Substitutions in a minibinder against a Chitinophaga LuxR family regulator

The target is a two-component transcriptional regulator of the LuxR family from Chitinophaga, possibly a single domain of it.

Target sequence: MTDSSRKILLVDGSHIFIKQVSQLLIPHYEIITALSSEEGLGIALEQLPDLIICGMELRDGSGHHFLMALRDDPRLAHLPFILVSNKDTKEDMRMAMNLGADDYLVQPFKRQDLLSSIRSRISRFSIFNNMRRAVETNPETPMAIPLVPADVQDKLSKTEARVIRLIAEGKNTKEIAQDLYVSVKTVENHKYNIAQKLGLTGRNSLTEYVIKNIIQPYKSS

Starting binder sequence: PPLSDDEWERIMQSVGIELDEDDEDNEPLFQAAKEAYAELGSSLFANVTLEEFRRRQREFLRSR

This is the structural model for those sequences.
């Protein structure tokens, strides 16, 4: 069963790139592919992806031209866009960023760099809406926790994962208790158990962890 | 016969993801690249093992 919370449009002229990157991303996202700028624009309008990953060489032109076309269309201008290239100069990166790319990754890249960039570029509003929907419709785990490191996520209970997400939304202990239909004391116990599992010490250390490791990587990746 | 340096460079330029030895997920990514090459009619990847590819990719990255 695939995670249907996020949709990524992957655009590149290389069959090899498309197949390899799709294999990487399918466990995490719904993937739509295009080989050309013209096809990619049509898909973006029809499917409204949450993020676009685009290589430099497309069948009908450059990734730069595709980016410019997206930014010129008010319906698409907001879409997060990651450009991928084998060119590694500061001038190449500056040009991409000046055209409106949200990130520039140099091939070969580490898988964690791409996954981190995707998480960082998905809007904070979309993340909070998915967490809110998950709590409202199926609080036990309808959604992956994209900002929690995988090794930490395996240690957490479903409820502990929800507590972390609510902290990331800026909710205090009383608000978390209301959202989970439990006592304030129960939430405090959850916070303590999470802190122990993460090896954190000190007052408010869990909140500091969330800011530093979940919220800030989202902004700075 | 072993691949030439030019053939290795083409392979390295076409595989866009670092295939670190410590990651169990590398085998599916490596196989995806091999399958894509075969679908395009190229034999360059046919006899390349993941171990050989990783060694060459590390050498390629250190030289940049």
């Amino acid at each position: 069963m695939t995670d249907s919370s996020r949709k990524i449009l992957l655009v590149d002229g290389s069959h090899i790139f498309i197949k390899q990157v799709s294999q990487l991303l399918i466990p995490h996202y719904e993937i739509i592919t295009a080989l050309s700028s013209e096809e990619g624009l049509g898909i973006a309008l029809e499917q409204l992806p949450d993020l676009i990953i685009c290589g430099m060489e497309l069948r009908d032109g450059s990734g730069h031209h595709f980016l410019m076309a997206l930014r010129d269309d008010p319906r698409l201008a907001h879409l997060p866009f990651i450009l991928v290239s084998n060119k590694d100069t500061k001038e190449d990166m500056r040009m991409a960023m000046n055209l409106g790319a949200d990130d520039y990754l140099v091939q070969p890249f580490k898988r964690q760099d791409l996954l981190s960039s995707i998480r960082s570029r998905i809007s904070r509003f979309s993340i909070f809406n998915n967490m809110r929907r998950a709590v409202e419709t199926n609080p036990e785990t309808p959604m992956a926790i994209p900002l929690v490191p995988a090794d930490v996520q395996d240690k957490l209970s479903k409820t502990e994962a929800r507590v972390i997400r609510l902290i990331a939304e800026g909710k205090n202990t009383k608000e978390i208790a209301q959202d989970l239909y439990v006592s304030v004391k129960t939430v405090e116990n959850h916070k303590y158990n999470i802190a122990q599992k993460l090896g954190l010490t000190g007052r408010n250390s869990l909140t500091e962890y969330v800011i530093k490791n979940i919220i800030q990587p989202y902004k700075s990746s | 016969p072993p691949l030439s340096d030019d053939e290795w460079e083409r392979i390295m330029q076409s595989v866009g993801i670092e295939l670190d030895e410590d990651d169990e997920d590398n085998e599916p990514l490596f196989q995806a690249a091999k399958e894509a090459y075969a679908e395009l009619g190229s034999s360059l990847f046919a006899n390349v093992t993941l171990e050989e590819f990783r060694r060459r990719q590390r050498e390629f990255l250190r030289s940049r």

Every structure and binding outcome here comes from computation, and none from measurement.

The first variant changes binder leucine 29 to isoleucine and is predicted to bind about as well as the start. Leu29, in helix 2, rests against target Gln20, Gln23 and Leu24, and its backbone hydrogen-bonds to Gln20. Isoleucine loses that bond and the Gln23 contact, but binder Ser14 and Val15 pick up contacts with target Gln20, which may compensate. The start remains the working design.

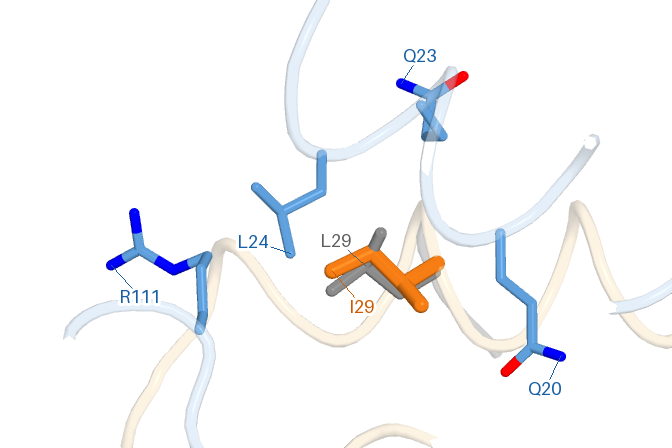
Leucine 29 to isoleucine near target Gln20, Gln23 and Leu24, with the old side chain gray, the new one orange and target residues blue. In every panel, a dashed line is a polar contact in that particular model; the text counts only contacts that most of the models share.

Changing aspartate 23 to serine and glutamate 35 to proline makes predicted binding far worse. Binder Asp23, in a loop, forms a salt bridge with target Arg111, and Glu35, in helix 2, forms one with target Lys19. The variant cannot be placed reliably. Both charges are gone and proline may distort the helix, so either substitution could be responsible.

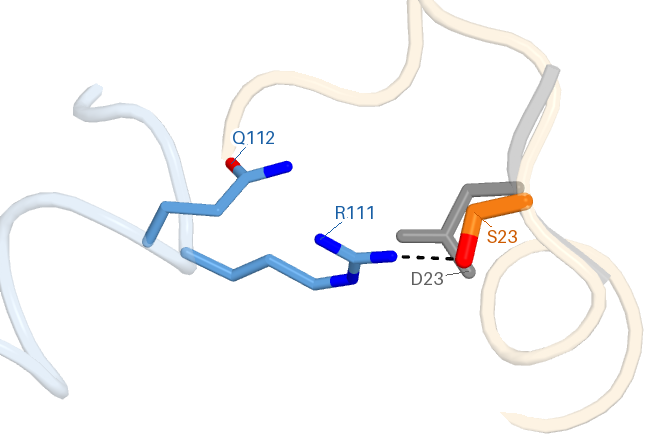
Aspartate 23 to serine, beside target Arg111 and Gln112.

With glutamate 35 to lysine and leucine 40 to alanine, the binder is predicted to bind worse. The salt bridge to target Lys19 disappears, as does Leu40's packing against target His15 and Ile16, and neither new residue holds a steady contact. Like charges may repel at position 35, while alanine is probably too short at 40.

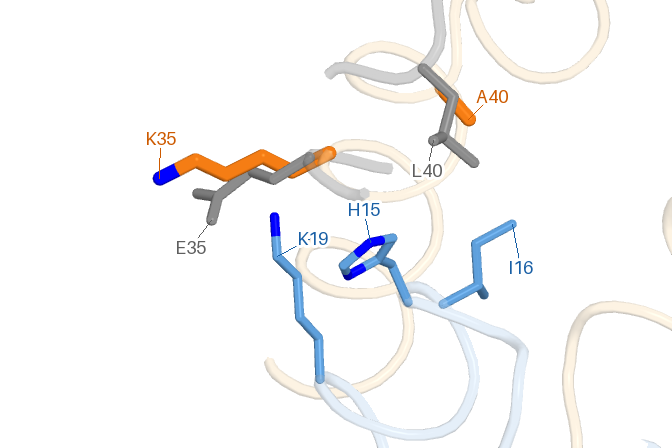
Leucine 40 to alanine and glutamate 35 to lysine, with target His15, Ile16 and Lys19.

A variant pairing glutamate 18 to aspartate with glutamate 39 to arginine is predicted to bind far worse. The binder's loop residue Glu18 bonds backbone to backbone with target Phe109 and forms a salt bridge with target Lys110, while Glu39 engages target His15 and Lys19. No dependable complex emerges. Aspartate may lack the reach, or arginine may be repelled by the target's Lys19.

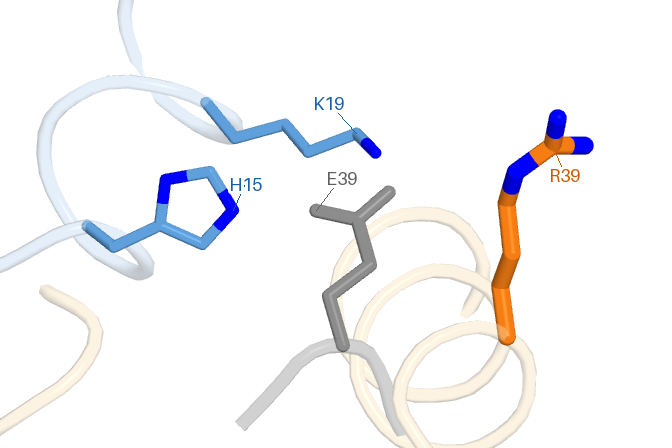
Glutamate 39 to arginine, laid onto the earlier pose near target His15 and Lys19.

Leucine 29 to glycine is predicted to bind far worse, and its position on the target becomes uncertain. Glycine removes the side chain that covers target Gln20, Gln23 and Leu24. Since isoleucine is tolerated in the same background, nonpolar bulk seems to be what matters here, although glycine may also loosen the helix.

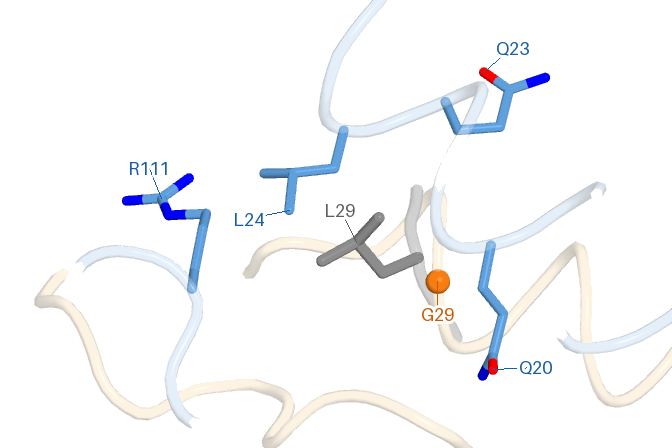
Leucine 29 to glycine, facing target Gln20, Gln23 and Leu24.

Changing isoleucine 17 to alanine gives far worse predicted binding. From the binder's loop, Ile17 reaches into a largely hydrophobic patch formed by target Gln20, Val21, Leu24 and Phe109. The variant has no trustworthy placement, plausibly because a methyl group leaves most of that patch uncovered.

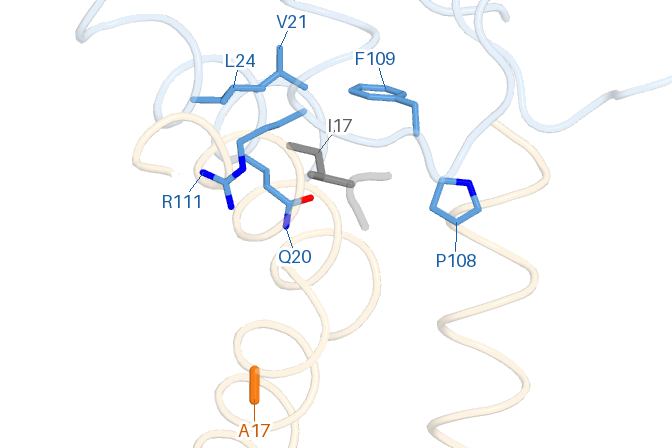
Isoleucine 17 to alanine, overlaid on the earlier pose among target Val21, Leu24 and Phe109.

Isoleucine 17 to tyrosine, together with leucine 61 to asparagine, is also predicted to bind far worse. The complex is too uncertain to show new contacts. Tyrosine may be too large and polar for the patch isoleucine fills, but asparagine also replaces the nonpolar helix 4 side chain that lies against target Pro108, so the effects cannot be separated.

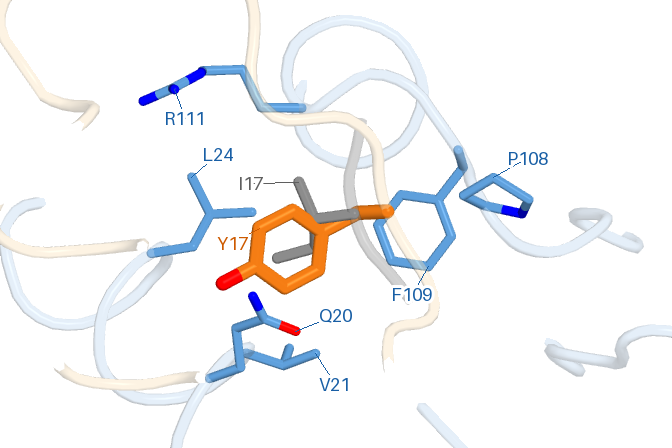
Isoleucine 17 to tyrosine, overlaid on the earlier pose among target Val21, Leu24 and Phe109.

With alanine 32 to proline, predicted binding is far worse. Binder Ala32 sits within helix 2, against target Lys19 and Gln23. Proline lacks the amide hydrogen that a helix uses for bonding, so a distorted helix could explain why the variant finds no clear position.

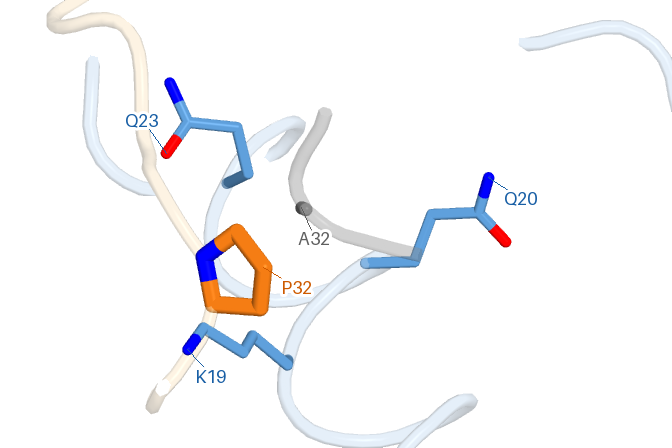
Alanine 32 to proline, laid onto the earlier pose by target Lys19, Gln20 and Gln23.

The combination of alanine 36 to methionine and leucine 40 to aspartate is predicted to bind worse. Met36 keeps alanine's contacts with target His15, Ile16 and Lys19, but Asp40 only grazes Ile16, giving up leucine's packing. Binder Ile17 also slips off target Val21. Extra bulk at 36 may shift the helix, or a short acid may fit poorly at 40.

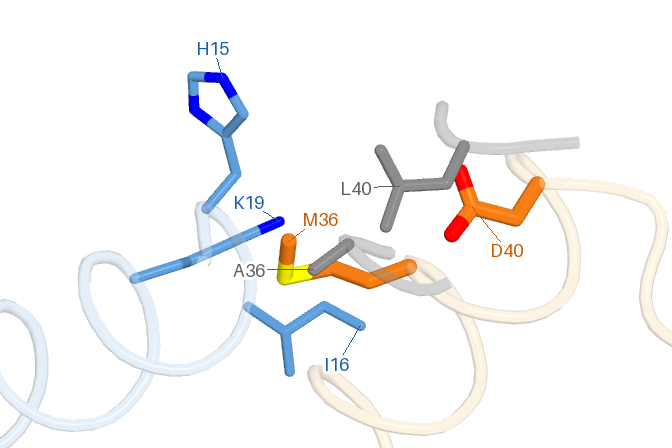
Alanine 36 to methionine and leucine 40 to aspartate, with target His15, Ile16 and Lys19.

Aspartate 25 to glutamate plus alanine 32 to glycine is predicted to bind worse, with no reliable arrangement on the target. Binder Asp25 only brushes target Arg111, and glutamate preserves its charge. Glycine removes the methyl group that meets target Lys19 and Gln23, making it the likelier cause, though this pair cannot prove it.

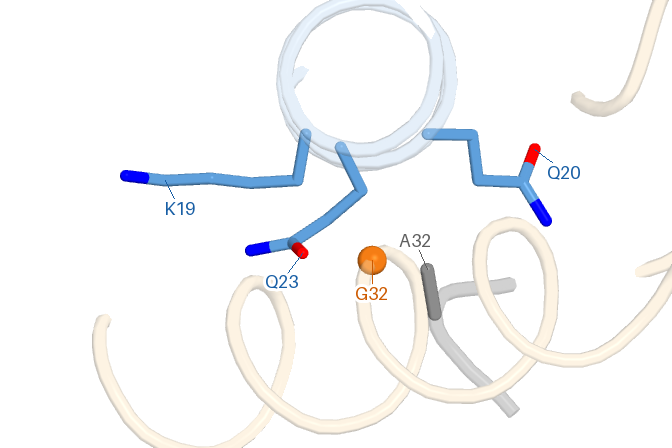
Alanine 32 to glycine, near target Lys19, Gln20 and Gln23.

Alanine 36 to glycine is predicted to bind better and becomes the working design. Alanine packs against target His15, Ile16 and Lys19, whereas glycine hardly reaches them. Binder Glu39 gains packing against target Lys19, while Leu40 loses target Ile16. These contacts do not readily explain the gain; perhaps the missing methyl lets the helix settle differently.

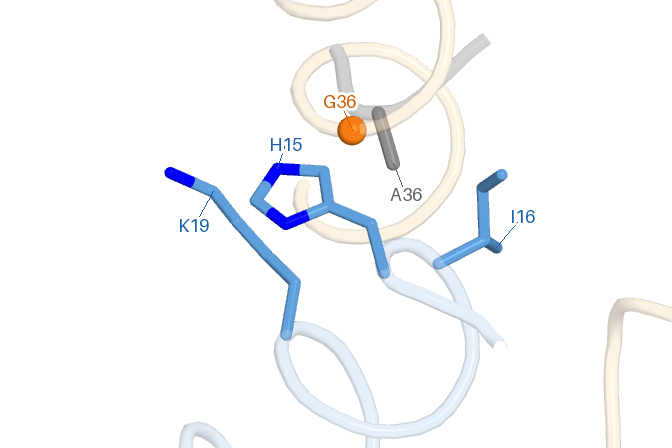
Alanine 36 to glycine, opposite target His15, Ile16 and Lys19.

Changing binder serine 14 to alanine and phenylalanine 60 to glutamine makes predicted binding worse than the working design's. Both original residues touch the target only lightly. Ala14, in helix 1, now packs against target Ile16, while Gln60, in helix 4, loses phenylalanine's faint contact with target Pro108. Binder Ile17 also comes away from target Val21 and Leu24, which may outweigh the added packing.

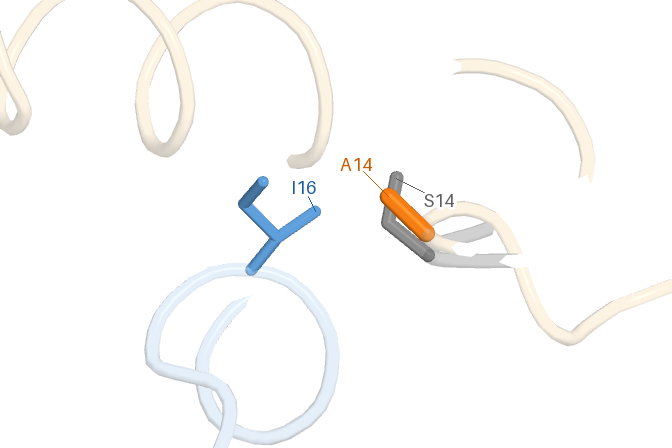
Binder serine 14 to alanine, next to target Ile16.

Tyrosine 37 to phenylalanine with leucine 40 to glutamate leaves predicted binding about the same, and neither is carried forward. Either ring at 37 lies against target Ile16. Glu40 keeps leucine's contact with target His15 and adds hydrogen bonds to target Ser14 and the His15 backbone. Losses elsewhere, including salt bridges to target Arg111 and Lys19, may cancel the benefit.

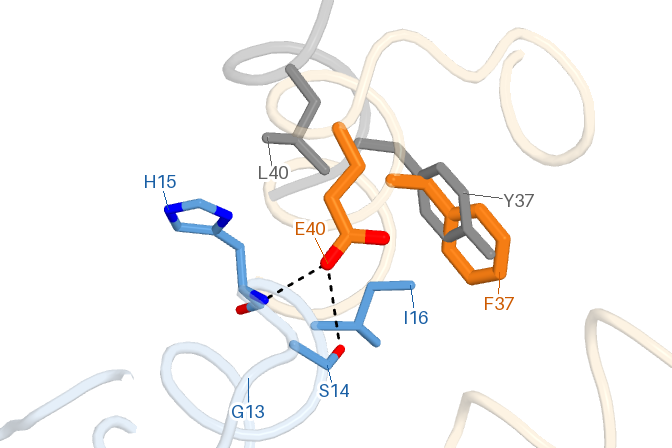
Leucine 40 to glutamate and tyrosine 37 to phenylalanine, with target Ser14, His15 and Ile16.

Valine 15 to glutamate is predicted to bind far worse and yields no convincing complex. The binder's loop residue Val15 only skims target Gln20 and Pro108, so its contacts do not explain so large a drop. A charge here might disturb the loop that carries Ile17.

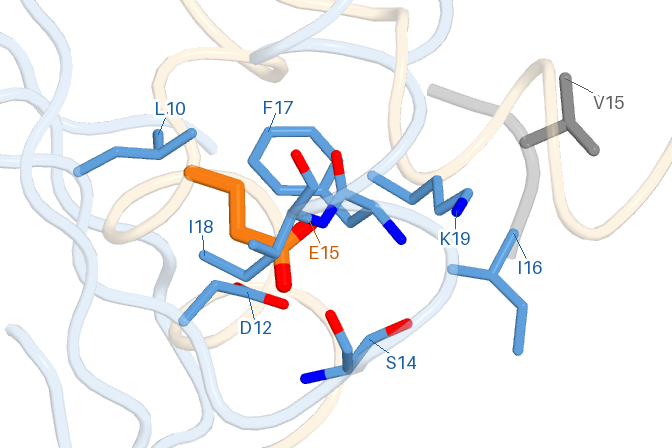
Valine 15 to glutamate, laid onto the earlier pose with target Ser14, Ile16 and Phe17.

A variant with proline 28 to alanine and leucine 40 to glutamate is predicted to bind better, and both substitutions join Gly36 in the working design. Ala28, in helix 2, packs against target Gln23 as proline does. Glu40 again bonds to target Ser14 and the His15 backbone, which leucine's side chain cannot do. The binder's backbone also gains hydrogen bonds, from Gln13 to target Asn86 and Gln107 and from Val15 to target Gln107. Glu40 brings no net gain alongside Phe37, so the credit belongs to the pair.

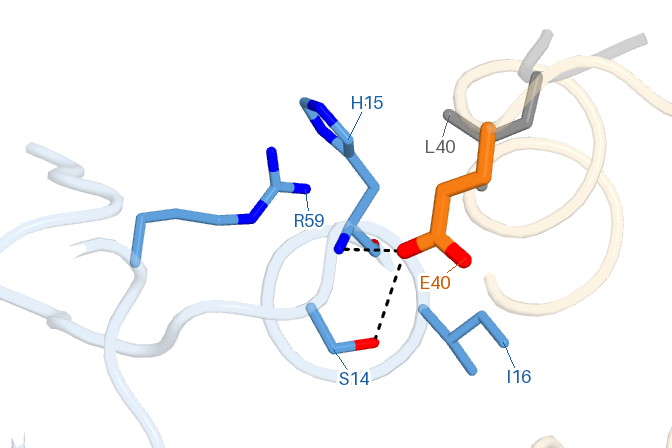
Leucine 40 to glutamate, among target Ser14, His15, Ile16 and Arg59.

With valine 15 to tryptophan and glutamate 18 to tryptophan, predicted binding is far worse. Trp15 packs against target Gln20 but loses the backbone bond to target Gln107. Trp18 keeps the backbone pairing with target Phe109 and lies against target Lys110, without the salt bridge. Binder Gln13 and Gly16 lose hydrogen bonds too, suggesting that the large rings displace the loop.

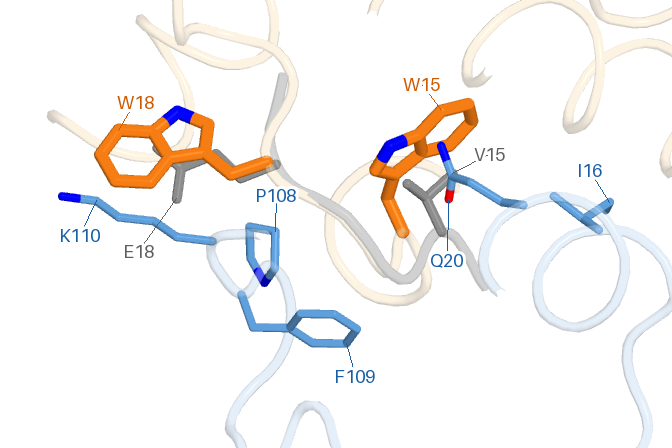
Glutamate 18 and valine 15 each changed to tryptophan, near target Gln20, Phe109 and Lys110.

Leucine 29 to isoleucine, now made in the current working design, is predicted to bind worse. Ile29 keeps target Gln23 and Leu24 but loses Gln20, and the backbone bonds from binder Gln13 and Val15 disappear. The starting design lacks those bonds, which may be why the same substitution is neutral there.

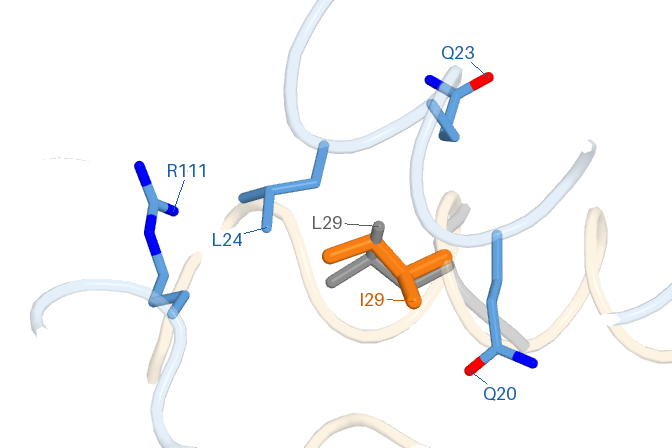
Leucine 29 to isoleucine, beside target Gln20, Gln23 and Leu24.

The best design overall carries proline 28 to alanine, alanine 36 to glycine and leucine 40 to glutamate. It is predicted to bind far better than the start, with a confidently modelled interface.

Final binder sequence: PPLSDDEWERIMQSVGIELDEDDEDNEALFQAAKEGYAEEGSSLFANVTLEEFRRRQREFLRSR

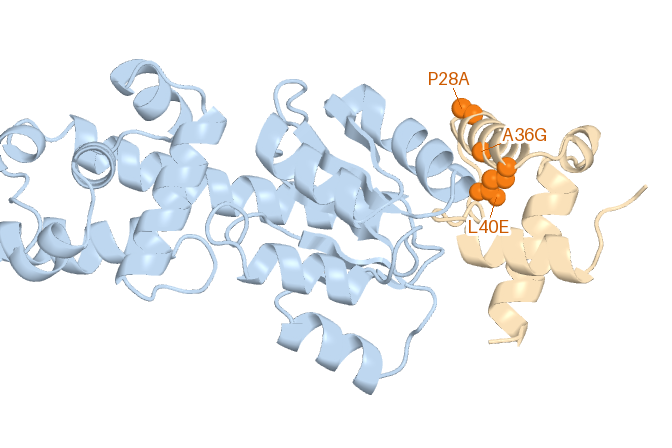
The whole final complex, with the target pale blue, the binder pale orange and the side chains that differ from the start as orange spheres.

The predictions favor a binder that covers the target's patch around Val21, Leu24 and Phe109 with aliphatic side chains, specifically isoleucine at 17 and leucine at 29. Beside these, binder Gly16 and Glu18 pair with the backbone of target Phe109, and acids meet the target's positive charges: Glu18 at Lys110, and Glu21 and Asp23 at Arg111. Binder Leu61 covers target Pro108.

Along helix 2, the predictions favor alanine at 32, glycine at 36 and an aromatic ring at 37 against target Ile16. They also favor alanine at 28 combined with glutamate at 40, which reaches target Ser14 and His15.

They disfavor shrinking positions 17 or 29, glutamate at 15 and proline at 32. On the less direct evidence of paired substitutions, they also argue against large rings in the loop at 15, 17 and 18, and against positive charges facing target Lys19.